Minibinder variants against the toxin RelE

The target is RelE, the toxin of a bacterial toxin-antitoxin addiction module. Its site spans strand residues near the N-terminus, parts of the neighbouring helices, and a strand-turn-strand segment toward the C-terminus.

Target sequence: MRIISKRTLVDFWLVHAAAQRPLDEWFRFVRRAEWENSQDIKRDFASASFLGDNRVVFNIGGNKFRLIVWVNYAAQAVYIKFIGTHAEYDKIDVEKI

The starting binder has 93 residues and no reliably predicted placement on the target.

Starting sequence: GLKELLEELKEAYEELKNRKNSNKKEVYKIFRKVFAYISEDDEELDDLMMEAFEILEKGSSENEYKKFIKYYKEYIKKLKKYIKRLEKKRKKQ

Structure prediction before any mutation:
């Protein structure tokens, strides 16, 4: 998958050092992945949640961080819409992401 | 390679520019090939592509389609510059 963008992840882990290793691992895995549907994502990330409209929530570093992406399967692209702590995620309106 | 895909994008542009809409799967299929050959991140290419795809997902008005065509054309211009930068970098190695 083409990931847009790694800079968003790097900017986050410069502030949250504990996110660096799990986000870098997520990035490298997803960069090689060829997801054709949500079942492929769930196979690779069993704790992933699906918000509708091809939006996916990943648990990063156990329960410390939440990553929301928009997936375009036909283009093989993943757009980073949100990255934050669990507490920050609990405060956002996911319907507006 | 990317030079051949650039020509494919240009040919598709000439067909698409006179339409009122496009089949988004047709467009996504072309860009899927391009993404396989982009080796370095490029913010301008990524931003243009994000804008173009958001229009395809949300809109089908004639004005939105014209905006999509403008982003598509600009993507072609930026991809030409990207290819030239890669060629220059490889000649120095």
């Amino acid at each position: 998958m083409r990931i847009i963008s790694k800079r968003t992840l790097v900017d986050f882990w410069l502030v949250h050092a504990a996110a660096q290793r799990p986000l870098d691992e997520w990035f490298r895995f997803v960069r090689r992945a060829e997801w054709e549907n949500s079942q492929d994502i769930k196979r690779d990330f069993a704790s992933a949640s699906f918000l509708g409209d091809n939006r996916v929530v990943f648990n990063i570093g156990g329960n410390k961080f939440r990553l929301i992406v928009w997936v375009n399967y036909a283009a093989q692209a993943v757009y980073i819409k949100f990255i934050g702590t669990h507490a920050e995620y609990d405060k956002i309106d996911v319907e507006k992401i | 390679g990317l030079k051949e895909l650039l020509e494919e994008l240009k040919e598709a542009y000439e067909e698409l520019k006179n339409r009122k809409n496009s089949n988004k799967k047709e467009v996504y299929k072309i860009f899927r090939k391009v993404f396989a050959y982009i080796s370095e991140d490029d913010e301008e290419l990524d931003d243009l592509m994000m804008e173009a795809f958001e229009i395809l997902e949300k809109g089908s008005s004639e004005n939105e389609y014209k905006k999509f065509i403008k982003y598509y054309k600009e993507y072609i211009k930026k991809l030409k510059k990207y290819i030239k930068r890669l060629e220059k970098k490889r000649k120095k190695q």

All structures and binding outcomes here come from computation, and none has been measured. Each variant is built on the template, the best design so far, and compared with it. Swaps are always in the binder.

Variant 1. Change: E40→D and E43→Y. Predicted verdict: strongly stabilizing for binding. The binder now settles into a definite pose. Its loop residue D40 forms salt bridges with target R2 and R31 and rests against F27, while Y43, in helix 3, lies along target K6 and R7. A short carboxylate plausibly suits the arginines, and an aromatic ring can cover the aliphatic stems of basic side chains, though neither swap is tested alone. This becomes the template.

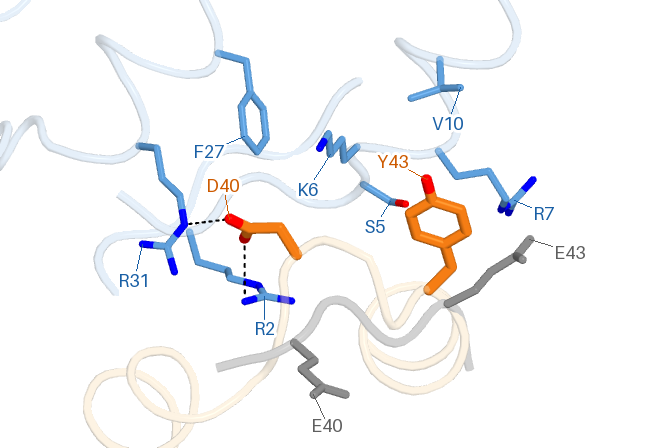
E40→D and E43→Y near target R2, K6, R7, F27 and R31, with the old binder laid onto the new pose, old side chains gray, new ones orange and target residues blue. Only one of the repeated predictions is pictured each time, with dashes for its possible hydrogen bonds; some don't hold up in repeat predictions, and the text doesn't count them.

Variant 2. Where D40→E and D42→Y are made, predicted affinity slips. E40 still reaches target F27 and R31 but gives up the salt bridge to R2. Loop residue D42 only grazed R2, and Y42 finds no lasting partner. The longer glutamate may sit less well between the arginines, although the tyrosine could also contribute. The template stays.

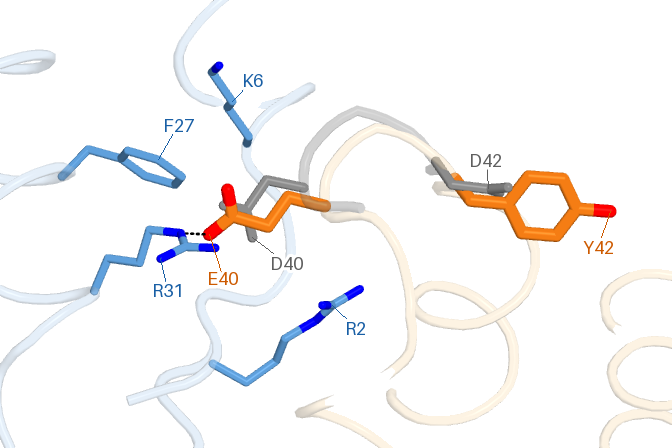
D40→E and D42→Y with target R2, K6, F27 and R31.

Variant 3. Introduced together, F35→T and E57→N are a predicted setback for binding. In helix 2, F35 lies against target R2 and I4. T35 stays on R2, with a backbone hydrogen bond, but no longer reaches I4. N57, in helix 3, touches target W70 as E57 did. Reduced nonpolar coverage at position 35 is one possible cost. Neither swap is kept.

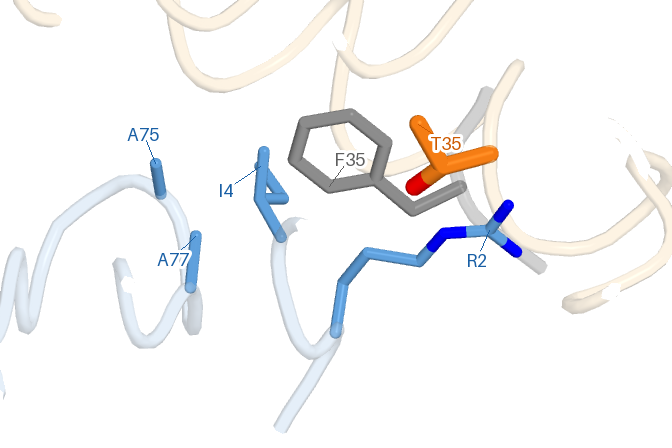
F35→T with target R2, I4, A75 and A77.

Variant 4. Change: R32→E and Y43→F. Predicted verdict: strongly destabilizing for binding. The binder loses its defined placement. In the template, R32 of helix 2 leans on target A75 and Q76, and Y43 covers K6 and R7. One swap reverses a charge and the other removes a hydroxyl, and their effects cannot be separated. The template stays.

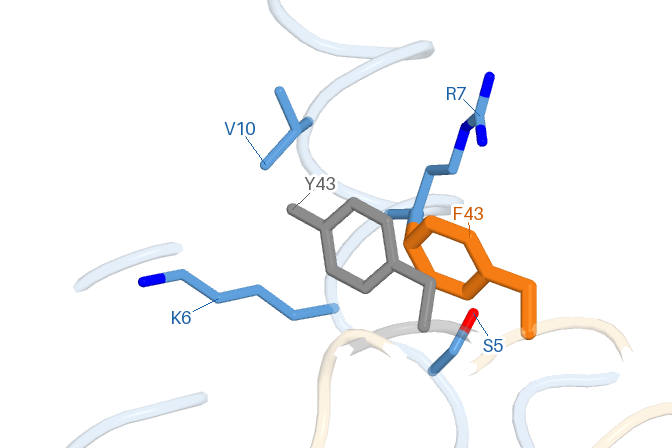
Y43→F with target S5, K6, R7 and V10.

Variant 5. Where F35→P and Y43→G are made, predicted affinity falls steeply. No dependable pose remains. The swaps remove the rings that cover target R2 and I4, and K6 and R7, respectively. Proline and glycine also tend to weaken helices, so the binder's own shape may suffer. Both are dropped.

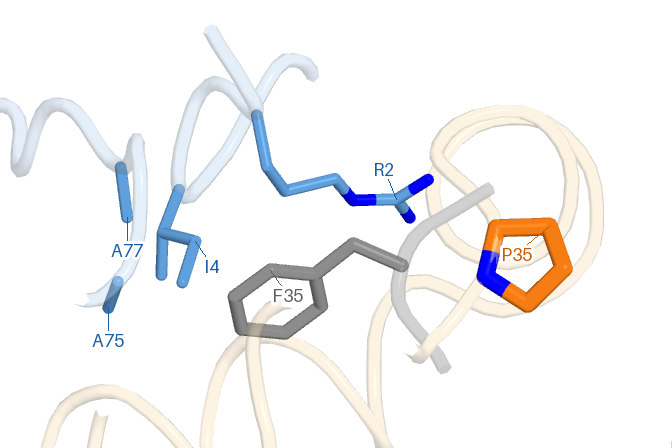
F35→P near target R2, I4, A75 and A77, with the variant laid onto the earlier design's pose.

Variant 6. The pair Y43→D and D47→E is a predicted setback for binding. D43 makes a salt bridge with target R7 but loses the tyrosine's contact with K6. One helical turn along, E47 surrenders the R7 bridge that D47 held and only brushes I4. Binder Y28 gains a hydrogen bond to target N72, and E54 meets W70, without making up the difference. Relocating the R7 bridge seems a poor return for losing the ring. The template stays.

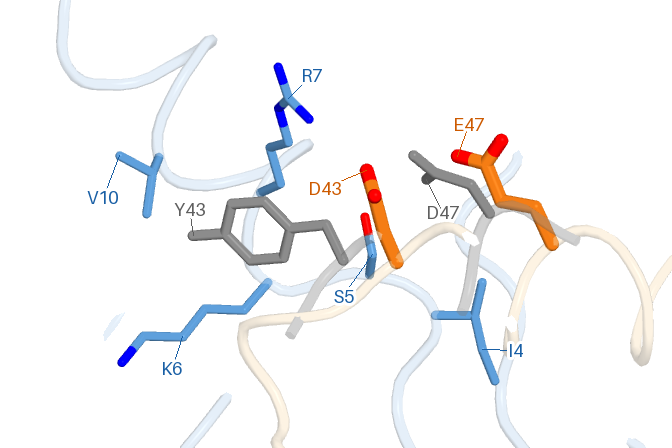
Y43→D and D47→E with target I4, K6 and R7.

Variant 7. Change: D42→R and M50→I. Predicted verdict: destabilizing for binding. R42 skims target R2 much as D42 did. In helix 3, I50 sits more firmly against target I4 and Y79 than M50, yet binder D41 loses its salt bridge to K6. A positive charge may unsettle this acidic loop, or the branched isoleucine may shift the helix. Neither is kept.

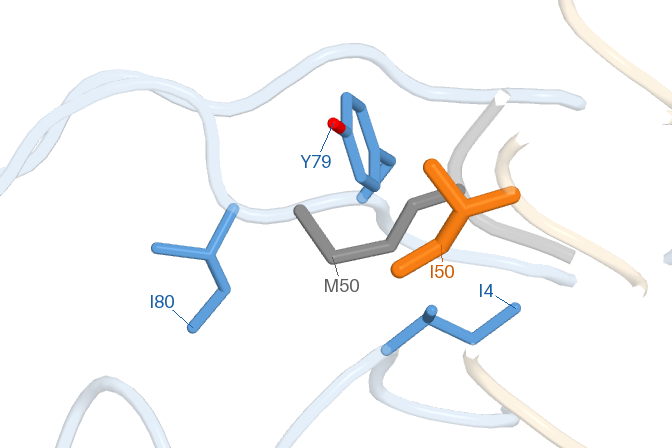
M50→I with target I4, Y79 and I80.

Variant 8. Where F35→E and D47→K are made, predicted affinity drops sharply. The binder has no settled position. E35 puts a charge where a ring met target I4 and R2, and K47 replaces the acidic partner of target R7 with a like charge. Either could account for the loss. The template stays.

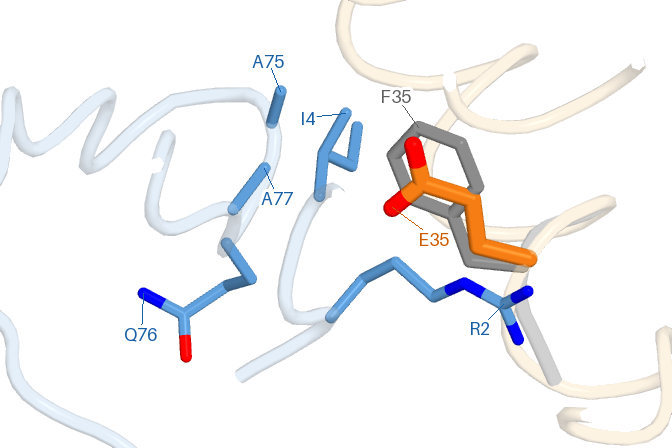
F35→E near target R2, I4 and A77, with the variant laid onto the earlier design's pose.

Variant 9. Introduced together, Y43→E and D46→H are a major predicted setback for binding. The pose becomes uncertain. Position 43 reverts to its starting glutamate, losing the ring over target K6 and R7. D46, in helix 3, pairs with target R2 and touches I4, and histidine lacks the negative charge for that salt bridge. Both swaps are dropped.

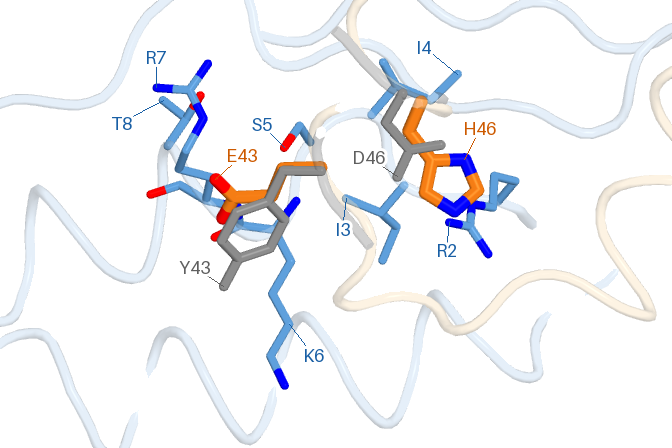
D46→H and Y43→E near target R2, I4, K6 and R7, with the variant laid onto the earlier design's pose.

Variant 10. Change: I38→D and M49→W. Predicted verdict: strongly destabilizing for binding. No clear docking survives. Loop residue I38 lies against target R2 and hydrogen-bonds to it through the backbone, while M49 in helix 3 meets I4. An extra acid near R2 brings no evident rescue. The loop may need its nonpolar side chain, or tryptophan may be too bulky. The template stays.

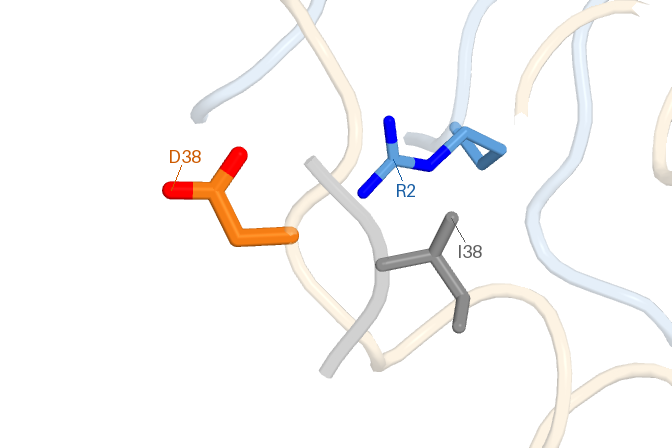
I38→D with target R2.

Variant 11. Where D40→Y and D46→T are made, predicted affinity slips. Y40 spreads over target R2, I3, F27 and R31 and hydrogen-bonds to the I3 backbone. T46 keeps contact with I4, and binder E54 picks up W70. However, the salt bridges from positions 40 and 46 vanish, binder I38 eases off R2, and D41 and Y43 let go of K6. Broader contact apparently cannot replace charge pairing here. Neither swap is kept.

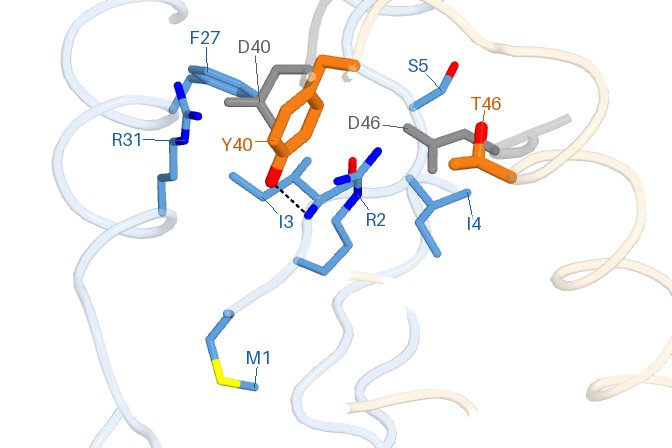
D40→Y and D46→T with target R2, I3, I4, F27 and R31.

Variant 12. The pair D41→L and E54→Y is a major predicted setback for binding. The binder can no longer be placed reliably. In the template, loop residue D41 pairs with target K6, and E54 in helix 3 pairs with K81. Removing acids from opposite ends of the interface probably leaves these lysines without partners. The template stays.

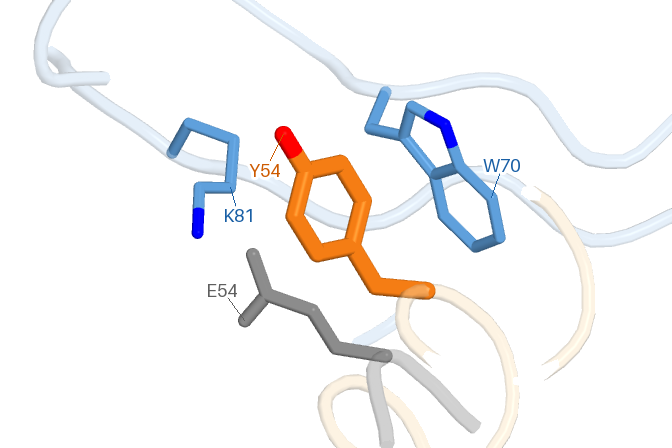
E54→Y with target W70 and K81.

Variant 13. Change: E54→D and E57→S. Predicted verdict: strongly stabilizing for binding. Where E54 reached to target K81, D54 rests on Y79 and hydrogen-bonds to it. S57 keeps the W70 contact and adds a hydrogen bond to K81. Binder F53 also gains target I4 and A77, and M50 gains S5. Shorter side chains may let helix 3 sit closer to the target's strands, with the credit belonging to the pair. This becomes the template.

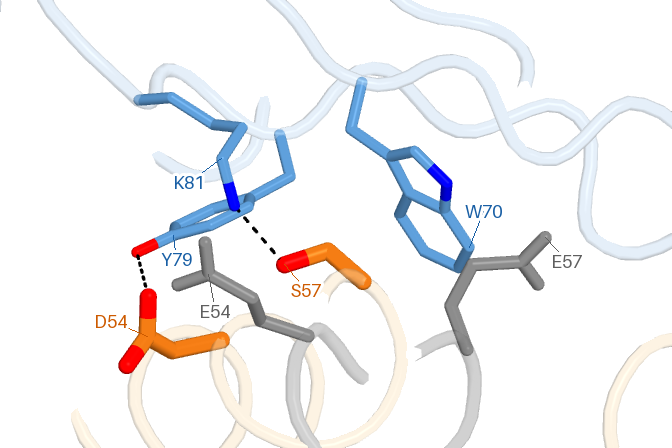
E54→D and E57→S with target W70, Y79 and K81, the old binder laid onto the new pose.

Variant 14. Where M50→A and E74→K are made, predicted affinity climbs. M50 lay against target I4 and S5, whereas A50 meets Y79. Binder S57 now also presses against K81, while F35 loses I4. Position 74, in helix 4, stays off the target with either residue. Alanine may allow helix 3 a closer fit, though an indirect effect of the lysine is possible. Both swaps enter the template.

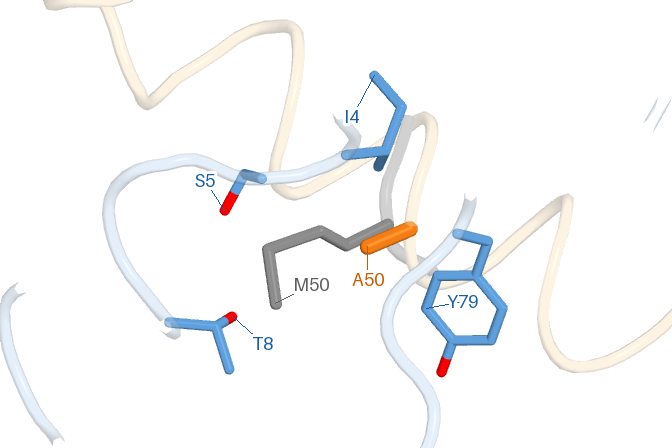
M50→A with target I4, S5, T8 and Y79.

Variant 15. Introduced together, R32→A and I83→V are predicted to be about neutral for binding. A32 keeps target A75 and loses Q76, and position 83 in helix 4 has no lasting target contact either way. The arginine's long reach appears dispensable. The template stays.

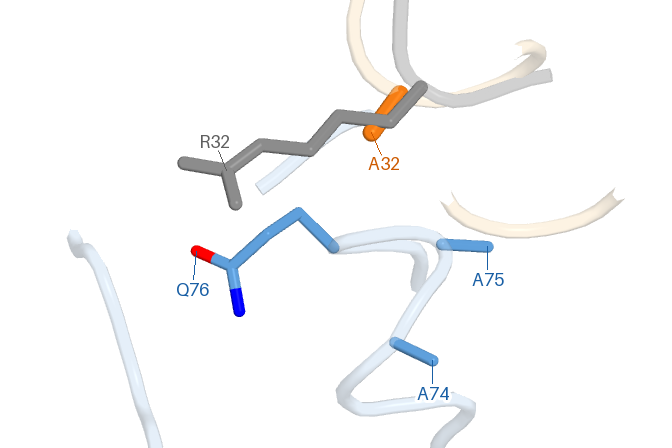
R32→A with target A74, A75 and Q76.

Variant 16. Change: R32→A and K58→I. Predicted verdict: strongly destabilizing for binding. The pose is no longer well defined. Since R32→A was tolerated in variant 15, suspicion falls on K58→I in helix 3. K58 makes only glancing contact with target K81, so the contacts do not explain so large a loss. Both are dropped.

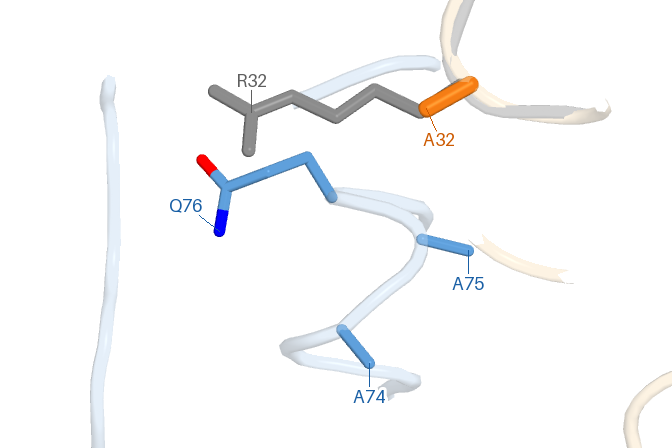
R32→A with target A74, A75 and Q76.

Variant 17. Where V27→F and D42→Q are made, predicted affinity falls steeply. Neither position holds a target contact before or after, yet binder F35 loses its backbone hydrogen bond to R2 and D41 loses its bridge to K6. The effect looks indirect, perhaps through crowding around helix 2 or a reshaped loop. The K6 bridge also broke when D42 was replaced in variant 7. The template stays.

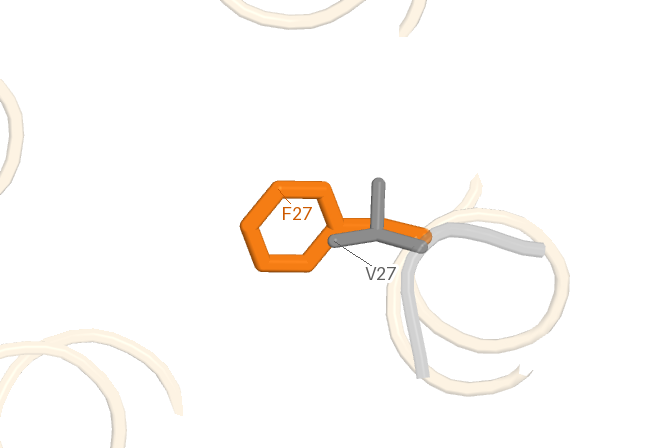
V27→F, with no target residue close enough to be drawn.

Variant 18. The pair E26→K and R32→A is predicted to be about neutral for binding. Position 26 in helix 2 stays clear of the target, and A32 again keeps A75 while losing Q76. This supports the inference that R32 adds little. The template stays.

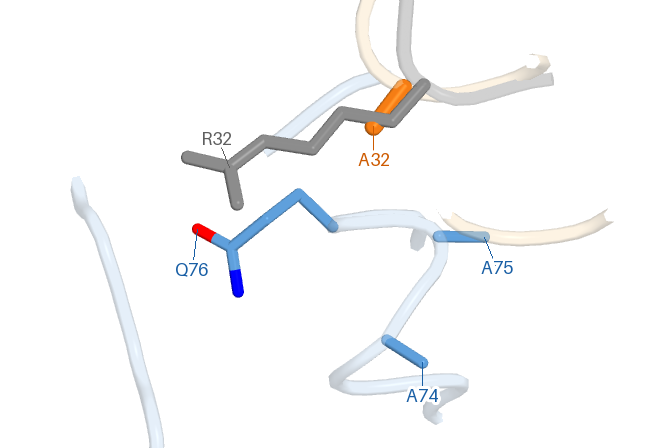
R32→A with target A74, A75 and Q76.

The best design overall is variant 14, carrying E40→D, E43→Y, M50→A, E54→D, E57→S and E74→K. It has a confidently modelled interface and is predicted to bind far better than the start.

Final sequence: GLKELLEELKEAYEELKNRKNSNKKEVYKIFRKVFAYISDDDYELDDLMAEAFDILSKGSSENEYKKFIKYYKKYIKKLKKYIKRLEKKRKKQ

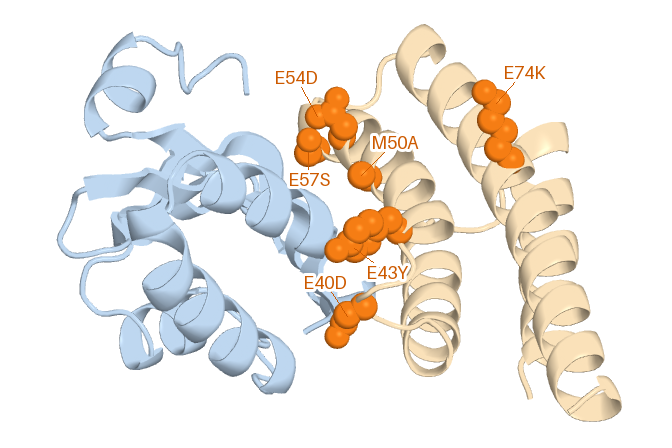
The final complex, with the target pale blue, the binder pale orange and side chains that differ from the start as orange spheres.

The predictions favor a binder that answers this target's basic patch with short acids: D40 for target R2 and R31, D41 for K6, D46 for R2 and D47 for R7. They favor tyrosine at binder position 43, lying along K6 and R7. Binder F35 and I38 flank R2 with nonpolar side chains and, with S39, hold it through backbone hydrogen bonds.

Over the target's strands, the favored arrangement combines nonpolar coverage with small neighbours. Binder M49 meets I4, F53 spans I4, W70, A77 and Y79, and L56 meets W70. Beside them, A50 fits against Y79, D54 hydrogen-bonds to Y79 and in the final model also pairs with K81, and S57 engages W70 and K81. At the edge, binder Y28 covers target N72, A74 and A75, while position 32 accepts arginine or alanine.

The predictions argue against removing or reversing the interface acids, lengthening D40 or D47, stripping the rings at 35 and 43, and placing proline or glycine in the contact helices. Binder V27, D42 and K58 also merit caution despite little direct contact. Because all swaps come in pairs, each preference for a single position remains an inference.